The nanobody covers a mixed surface on a Streptomyces DksA C4-type domain-containing protein: a hydrophobic patch formed by strands, a helix and nearby loops, bordered by arginines and glutamates. Every structure and binding effect described here is computed, and none is measured.

Target: MNDLPPDLPRLTVLETYLDLQLRAVRRSIAELQHPPVSPAAEAWTLERIRTDPQRPLGRLHRSTCHLSSGPTLNRMEARLALREPGIEPCTGCLPEEGLRE

Starting nanobody: QVQLVESGGSLVQPGGSLRLSCAASGRTSSINAVGWFRQAPGKEREFVAAITLSRGITNYADSAKGRFTLSRDNTKNTVYLQMNSLKPDDTAVYYCAAGGIGIAGSDEGLYDYWGQGTQVTVSS

A model of the two together, with the target as the first chain:
């Protein structure tokens, strides 16, 4: 039949856990069916790194990143930037997610 | 420490073609992106097209796609903008710009060096 615990405390903990998992699944389904509309335009920035030649020349951020600075790039330009040597993505805002295609 | 000189601007009839050149001199090893911008009288300067010298990656504004072609000659430190099927709306001063950050982007803040401009006039 089922292997549920017979007592209220364990059932309550299990209910809470499953509810949290179900909410996460439903959020993922909704995002795949109806991606959220961002209030800000989808944009990136290119931080200038003006140090010596051994360091990257630029760092790509999402425009919403708190470390964001520099000129603005649209989606196509951000993809192009990642193809150039000397440009690295910010490790904090992960701007490359969604650009790999 | 980079100087950019545009050339090739002239008067041309609608449907005609022009090739603009942007020659770079000075510390050219410090640049990787070269872009073309244009400014018509009474209008803000707008992006036309850009190319990277490292990998030849190009980006064209919608108004340029299909009509304008960028090319590069790294042995002469020169970038060319071939403009075909010219229309009166293409009339503007065309500026060459160069920057050390290696992307062909449309934001003017990517470009550190600018030429003096060359006039292109398309009229019947």
């Amino acid at each position: 039949m089922n292997d549920l615990p017979p007592d209220l405390p364990r059932l309550t903990v299990l209910e809470t856990y499953l509810d949290l998992q179900l909410r996460a699944v439903r959020r993922s389904i909704a995002e795949l069916q109806h991606p959220p509309v961002s209030p800000a335009a989808e944009a990136w920035t290119l931080e200038r790194i003006r140090t010596d030649p051994q360091r990257p020349l630029g760092r790509l951020h999402r425009s919403t990143c708190h470390l964001s600075s520099g000129p603005t790039l649209n989606r196509m330009e951000a993809r192009l930037a990642l193809r150039e040597p000397g440009i690295e993505p910010c490790t904090g805002c992960l701007p490359e997610e969604g650009l790999r295609e | 420490q980079v100087q950019l000189v545009e050339s090739g601007g002239s008067l041309v009839q609608p449907g005609g073609s022009l090739r603009l050149s942007c020659a770079a001199s000075g510390r050219t090893s410090s640049i990787n992106a070269v872009g073309w911008f244009r400014q018509a009288p009474g209008k803000e300067r707008e992006f036309v097209a850009a190319i990277t010298l490292s990998r030849g990656i190009t980006n064209y504004a919608d108004s340029a796609k299909g009509r304008f072609t960028l090319s590069r000659d790294n042995t002469k430190n020169t970038v060319y903008l071939q403009m075909n099927s010219l229309k009166p709306d293409d009339t503007a001063v065309y500026y060459c710009a160069a920057g050390g950050i290696g992307i062909a982007g449309s934001d003017e803040g990517l470009y550190d060096y600018w030429g003096q401009g060359t006039q292109v006039t398309v009229s019947s």

Numbering is sequential along each chain, with no antibody scheme. Initially, the binder's CDR3 loop covers target Leu46, Leu73, Ala81 and Ile87 and makes polar contacts with Arg48 and Glu77, while CDR1 and CDR2 meet target Glu84. Each mutant is made from the reference, the best design so far.

## Mutant 1: G105E/L110I

In CDR3, Gly105 grazes target Glu77, while Leu110 rests on target Pro71 and Leu73 and hydrogen-bonds through its backbone to Arg48. Relative to the reference, G105E/L110I makes the predicted interaction much weaker. No reliable pose emerges. Glu105 may repel target Glu77, but its effect cannot be separated from the isoleucine's.

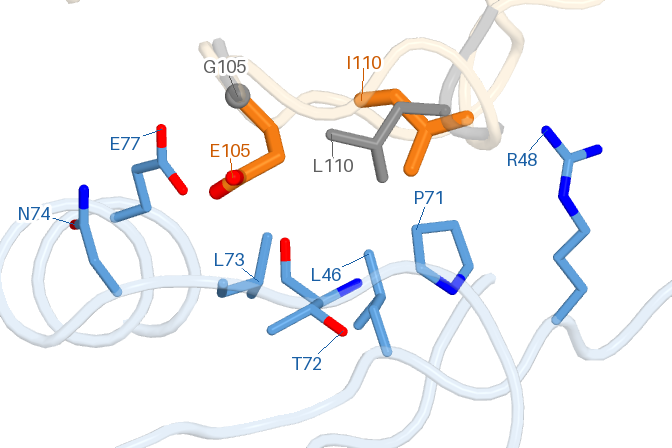
G105E/L110I overlaid on the reference pose, with old side chains gray, new ones orange and target residues, including Pro71, Leu73 and Glu77, blue. Dashes in these pictures mark polar contacts in a single prediction; only those that persist from model to model count as bonds in the text.

## Mutant 2: G105P/G109A

Binder Gly105, beside target Glu77, now changes with Gly109, whose backbone hydrogen-bonds to target Arg48. Under G105P/G109A, the modelled interface becomes far weaker. The binder's placement is uncertain; CDR3 may need backbone angles that glycine adopts most easily.

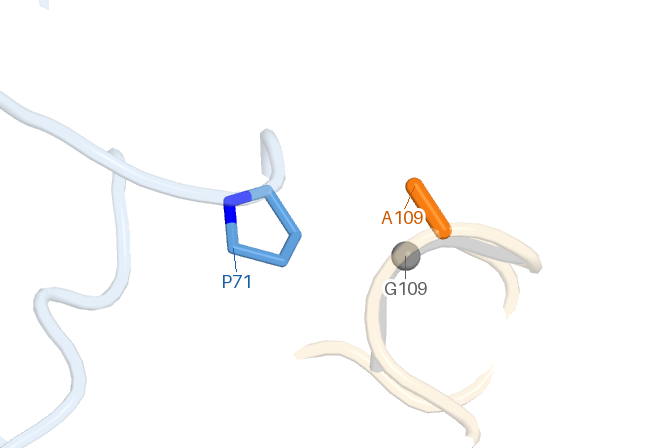
G109A overlaid on the reference pose beside target Pro71.

## Mutant 3: G100T

Gly100 in CDR3 has no persistent target contact. Within the binder, G100T increases predicted affinity. Thr100 hydrogen-bonds to target Arg48, which probably contributes, and its branched side chain may also steady the loop. This mutant becomes the reference.

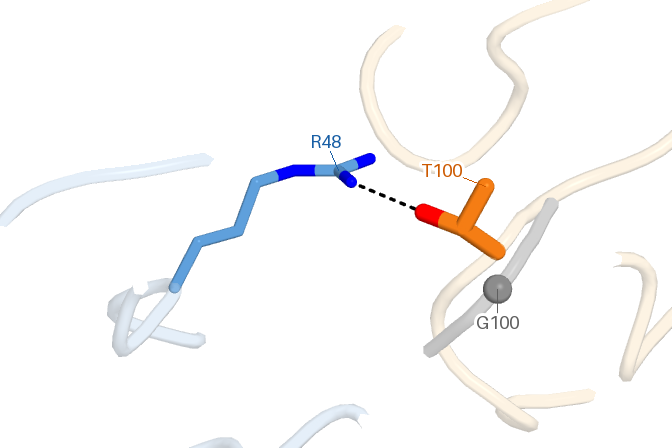
G100T beside target Arg48.

## Mutant 4: T52H/D107L

Thr52 in CDR2 lies against target Glu84 and hydrogen-bonds to it. Asp107 in CDR3 touches target Pro71 and bonds to the Thr72 backbone. Versus the reference, T52H/D107L is predicted to be much the weaker binder. No dependable pose results. Leucine cannot supply aspartate's side-chain hydrogen bond, and histidine may fit poorly in threonine's place.

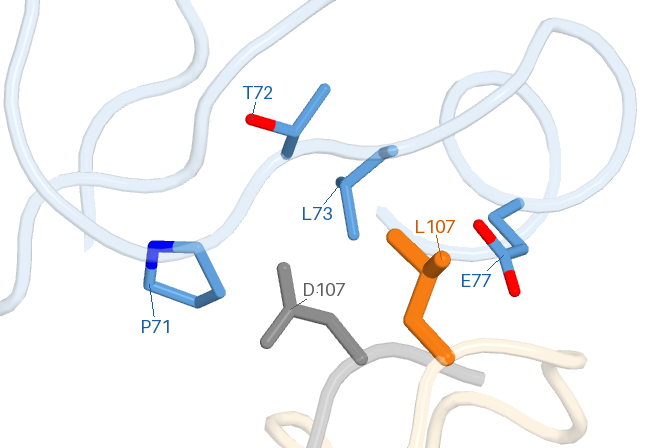
D107L with target Pro71, Thr72, Leu73 and Glu77.

## Mutant 5: G102I/S106I

In CDR3, Gly102 skims target Glu84, and Ser106 hydrogen-bonds to target Glu77 through backbone and side chain. With G102I/S106I present, the binder's hold is expected to loosen sharply. The new contacts are unresolved, but losing the serine hydroxyl or crowding the loop could be responsible.

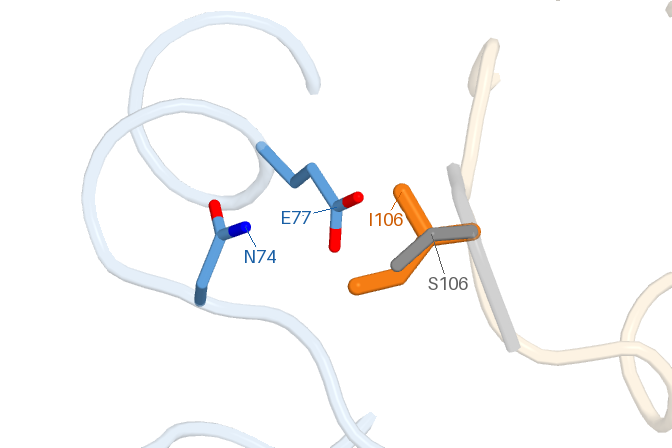
S106I overlaid on the reference pose near target Asn74 and Glu77.

## Mutant 6: T100D/I101W

Binder Thr100 hydrogen-bonds to target Arg48, and Ile101 nestles among target Leu46, Arg48 and Pro56. With the reference as baseline, T100D/I101W greatly lowers computed affinity. The binder finds no convincing placement. Tryptophan may be too large here, although the aspartate could also be at fault.

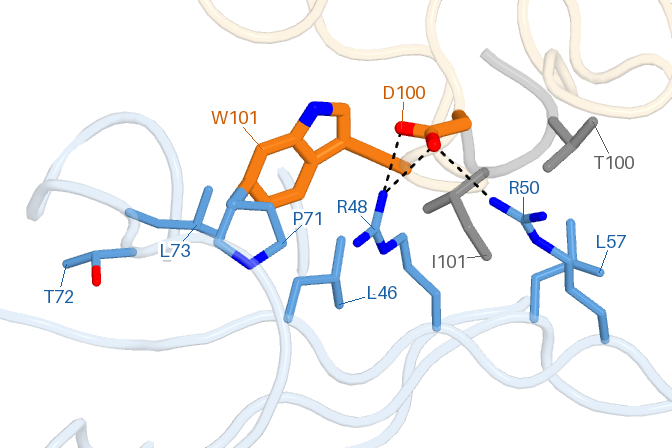
T100D/I101W with target Leu46, Arg48, Pro71 and Leu73.

## Mutant 7: G105D/D107T

Binder Gly105 borders target Glu77, and Asp107 engages target Pro71 and the Thr72 backbone. Relative to the reference, G105D/D107T makes the modelled interaction far weaker. Without a trustworthy pose, the cause is conjecture: an acid again lands near target Glu77, and threonine may not reach aspartate's backbone partner.

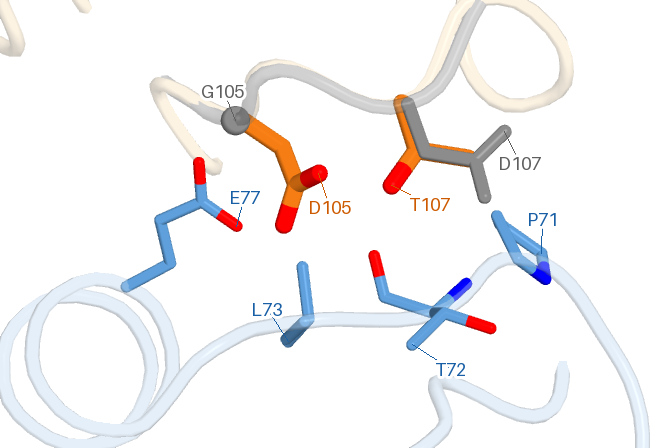
G105D/D107T overlaid on the reference pose near target Pro71, Thr72 and Glu77.

## Mutant 8: I57Y/T100Y

Ile57 in CDR2 lies across target Leu80, Arg83 and Glu84, while binder Thr100 bonds to target Arg48. Under I57Y/T100Y, the predicted interface stays about as strong. Tyr57 keeps the Leu80 contact and hydrogen-bonds to Arg83, and Tyr100 trades the Arg48 bond for packing against target Pro53. Gains and losses may cancel, and neither substitution is kept.

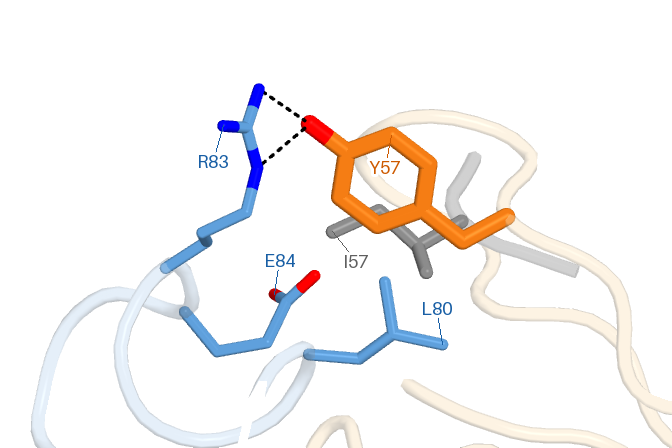
I57Y with target Leu80, Arg83 and Glu84.

## Mutant 9: I57G/Y111N

Binder Ile57 covers target Leu80, Arg83 and Glu84, whereas Tyr111 in CDR3 only brushes target Arg48. The I57G/Y111N change greatly decreases predicted affinity. No clear pose remains. Glycine presumably forfeits packing against the helix, and the tyrosine may have supported CDR3's shape.

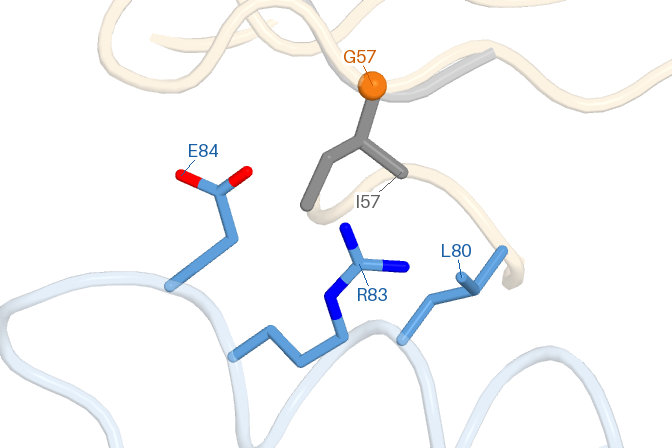
I57G overlaid on the reference pose near target Leu80, Arg83 and Glu84.

## Mutant 10: S54R/I101M

Ser54 in CDR2 hydrogen-bonds to target Glu84 and touches Pro85; binder Ile101 contacts target Leu46, Arg48 and Pro56. Versus the reference, S54R/I101M is predicted to be the stronger binder. Arg54 scarcely reaches Pro85, and Met101 rests on Leu46 and Pro56, so the contacts do not explain the gain. Both substitutions enter the reference.

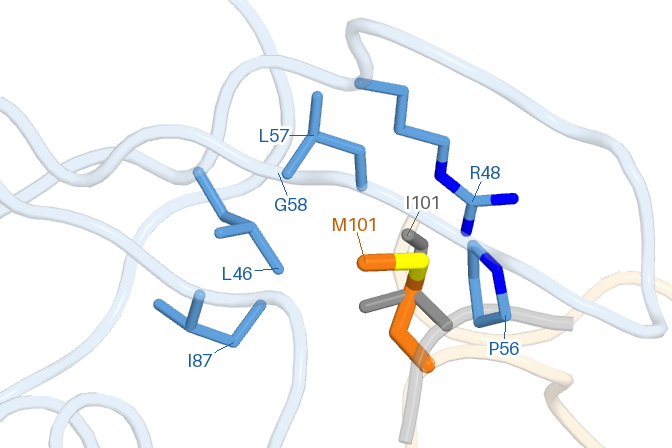
I101M with target Leu46, Arg48, Pro56 and Ile87.

## Mutant 11: S30Y/N32W

In CDR1, Ser30 touches target Pro53, and Asn32 now lacks a consistent partner. With S30Y/N32W present, the binder's hold is expected to tighten. Tyr30 spreads over target Thr51, Asp52 and Pro53. Trp32 hydrogen-bonds to the backbone of target Asp52 and Pro53 and lies against Pro53, Gln54 and Pro56.

Elsewhere, binder Arg54 and Arg55 gain hydrogen bonds to the target backbone at Pro53 and Arg83, respectively, and binder Thr100 meets target Thr51. Broad aromatic rings probably suit this proline-containing loop, though neither substitution is tested alone. Both are carried forward.

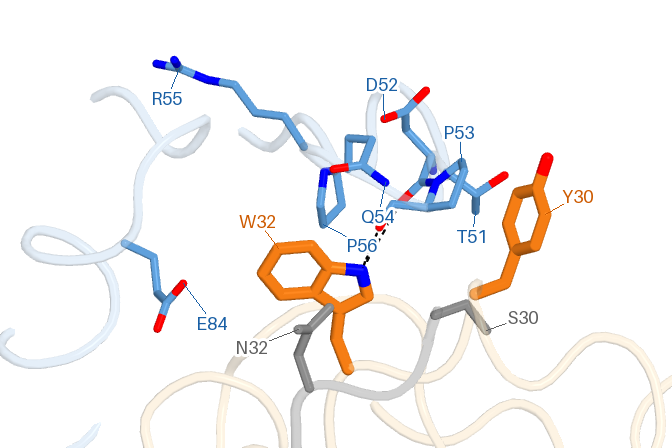
S30Y/N32W along the target loop from Thr51 to Pro56.

## Mutant 12: S106D

Binder Ser106 bonds to target Glu77 through backbone and hydroxyl. With the reference as baseline, S106D sharply lowers predicted affinity. The backbone bond survives, but a carboxylate now sits beside Glu77, and binder Asn59 loses contact with target Met76. Exchanging a hydrogen-bond donor for a repelling charge is the likely cause.

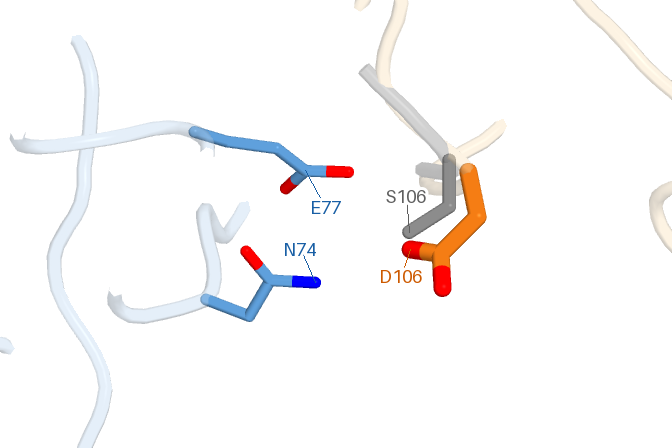
S106D with target Asn74 and Glu77.

## Mutant 13: L110F

Binder Leu110 rests on target Pro71 and Leu73. Relative to the reference, L110F leaves the computed interaction about equally strong. Phe110 keeps those partners and adds target Leu46, perhaps offset by binder Asn59 leaving target Met76. The reference retains leucine.

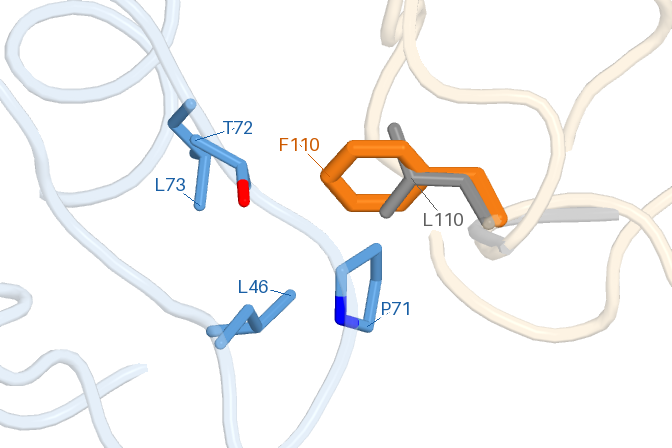
L110F with target Leu46, Pro71 and Leu73.

## Mutant 14: S29R/L110F

Ser29 in CDR1 grazes target Pro53, and binder Leu110 covers target Pro71 and Leu73. Under S29R/L110F, the modelled interface is neither clearly stronger nor weaker. Arg29 settles against Pro53 and Phe110 adds target Leu46, but binder Trp32 loses its bond to target Asp52, and Asn59 its contact with Met76. These changes may balance; the reference stands.

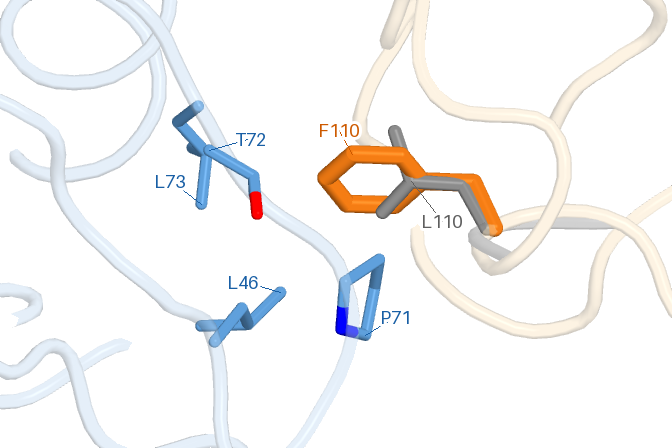
L110F in the double mutant, with target Leu46, Pro71 and Leu73.

## Mutant 15: S29R/E108R

Binder Ser29 lightly touches target Pro53, while Glu108 in CDR3 has no lasting target contact. The S29R/E108R change leaves predicted affinity essentially unaltered. Arg29 leans on Pro53 and Arg108 stays unengaged, suggesting that both positions are peripheral. Neither substitution is adopted.

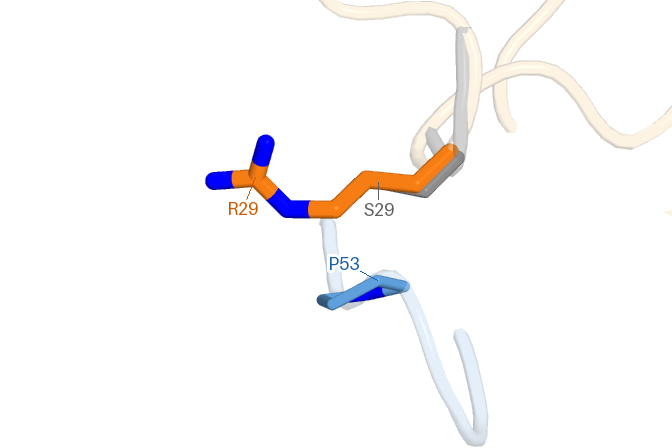
S29R beside target Pro53.

## Mutant 16: N59K

Asn59 in CDR2 touches target Met76 and hydrogen-bonds to Glu77. Versus the reference, N59K is predicted to be the weaker binder. This is despite Lys59 packing and forming a salt bridge with Glu77, and binder Leu110 gaining a backbone bond to target Arg48. Losing Met76 and stripping water from a charged group may outweigh these gains.

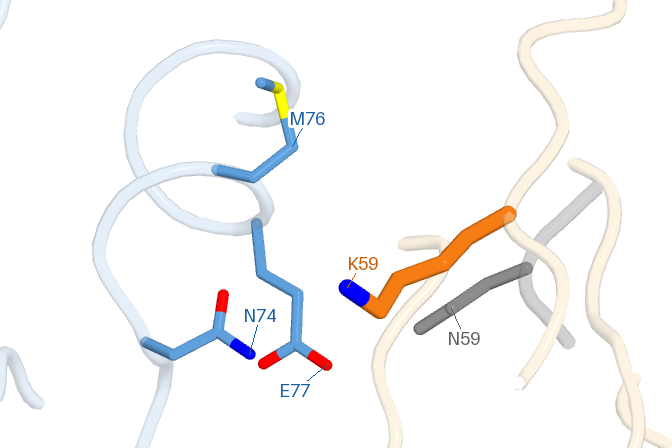
N59K with target Asn74, Met76 and Glu77.

## Mutant 17: Y30G/G102L

Binder Tyr30 covers target Thr51 through Pro53, and Gly102 skims target Glu84. With Y30G/G102L present, the binder's hold is expected to loosen. Leu102 reaches target Pro56, Gly86 and Ile87, and its CDR3 neighbors gain packing. However, Gly30 hardly meets the target, and binder Trp32 loses its Asp52 bond and its packing against Pro53 and Gln54. The CDR1 losses probably dominate.

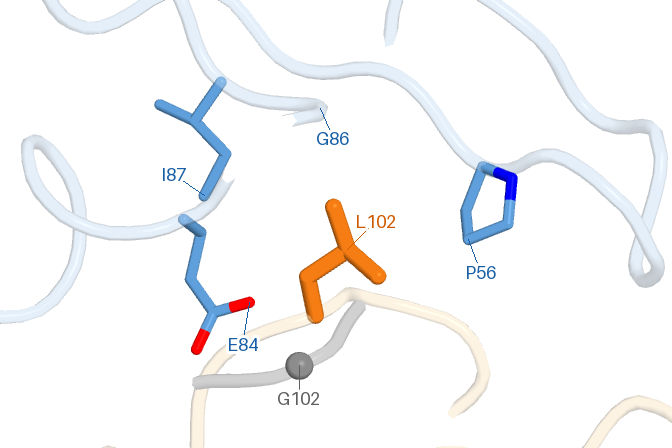
G102L with target Pro56, Glu84, Gly86 and Ile87.

## Mutant 18: M101V/S106H

Binder Met101 contacts target Leu46, Arg48 and Pro56, and Ser106 bonds to target Glu77. With the reference as baseline, M101V/S106H lowers computed affinity. His106 preserves the Glu77 bonds and, like binder Ile103, gains target Leu73, but Val101 misses Pro56. Binder Tyr30 also loses target Thr51 and Asp52, and Trp32 its Asp52 bond, so either substitution may shift how the binder sits.

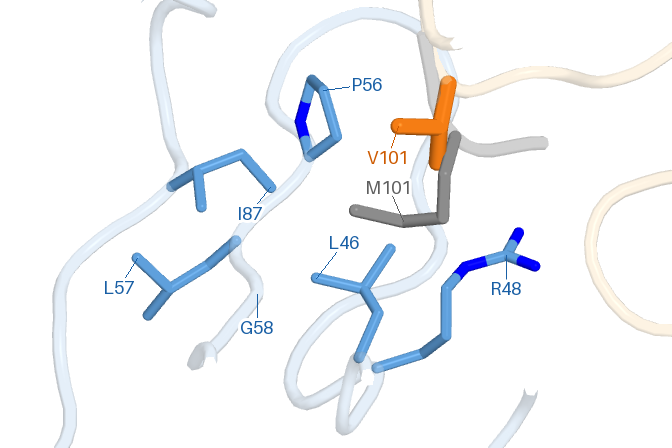
M101V with target Leu46, Arg48 and Pro56.

## The final design and its interface

The best design is mutant 11, carrying S30Y/N32W/S54R/G100T/I101M, and it is predicted to bind far better than the starting nanobody.

Final nanobody: QVQLVESGGSLVQPGGSLRLSCAASGRTSYIWAVGWFRQAPGKEREFVAAITLRRGITNYADSAKGRFTLSRDNTKNTVYLQMNSLKPDDTAVYYCAAGTMGIAGSDEGLYDYWGQGTQVTVSS

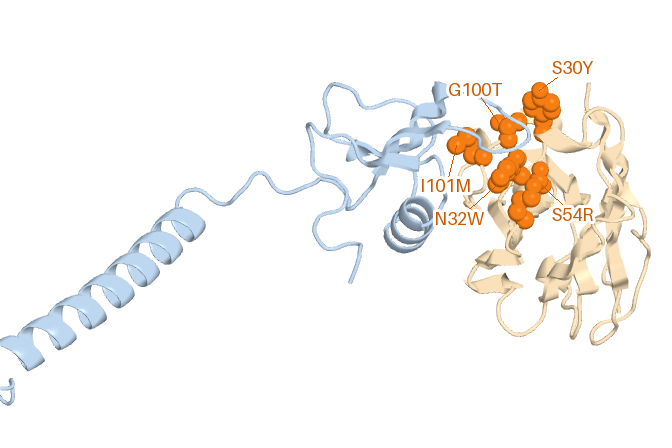
The whole final complex, with the target pale blue, the binder pale orange and side chains that differ from the start as orange spheres.

The predictions favor aromatics at binder positions 30 and 32 against the target's Thr51 to Pro56 loop. Across the hydrophobic patch, they favor medium-sized nonpolar binder residues: Ile57, Met101, Ile103 and Leu110, with phenylalanine tolerated at 110. Threonine is preferred to glycine at 100, while the benefits of Arg54 and Met101 remain unseparated.

At the polar rim, the predictions favor neutral hydrogen-bond donors, binder Asn59 and Ser106, facing target Glu77. The favored design also keeps binder Asp107 against the target Thr72 backbone, with salt bridges from binder Asp112 to target Arg48 and from binder Arg55 to target Glu84.

The clearest things to avoid are aspartate at 106 and lysine at 59. Paired substitutions also caution, less directly, against replacing binder Gly105, Asp107 or Gly109, placing tryptophan at 101, enlarging Gly102, or reducing positions 30 and 57 to glycine.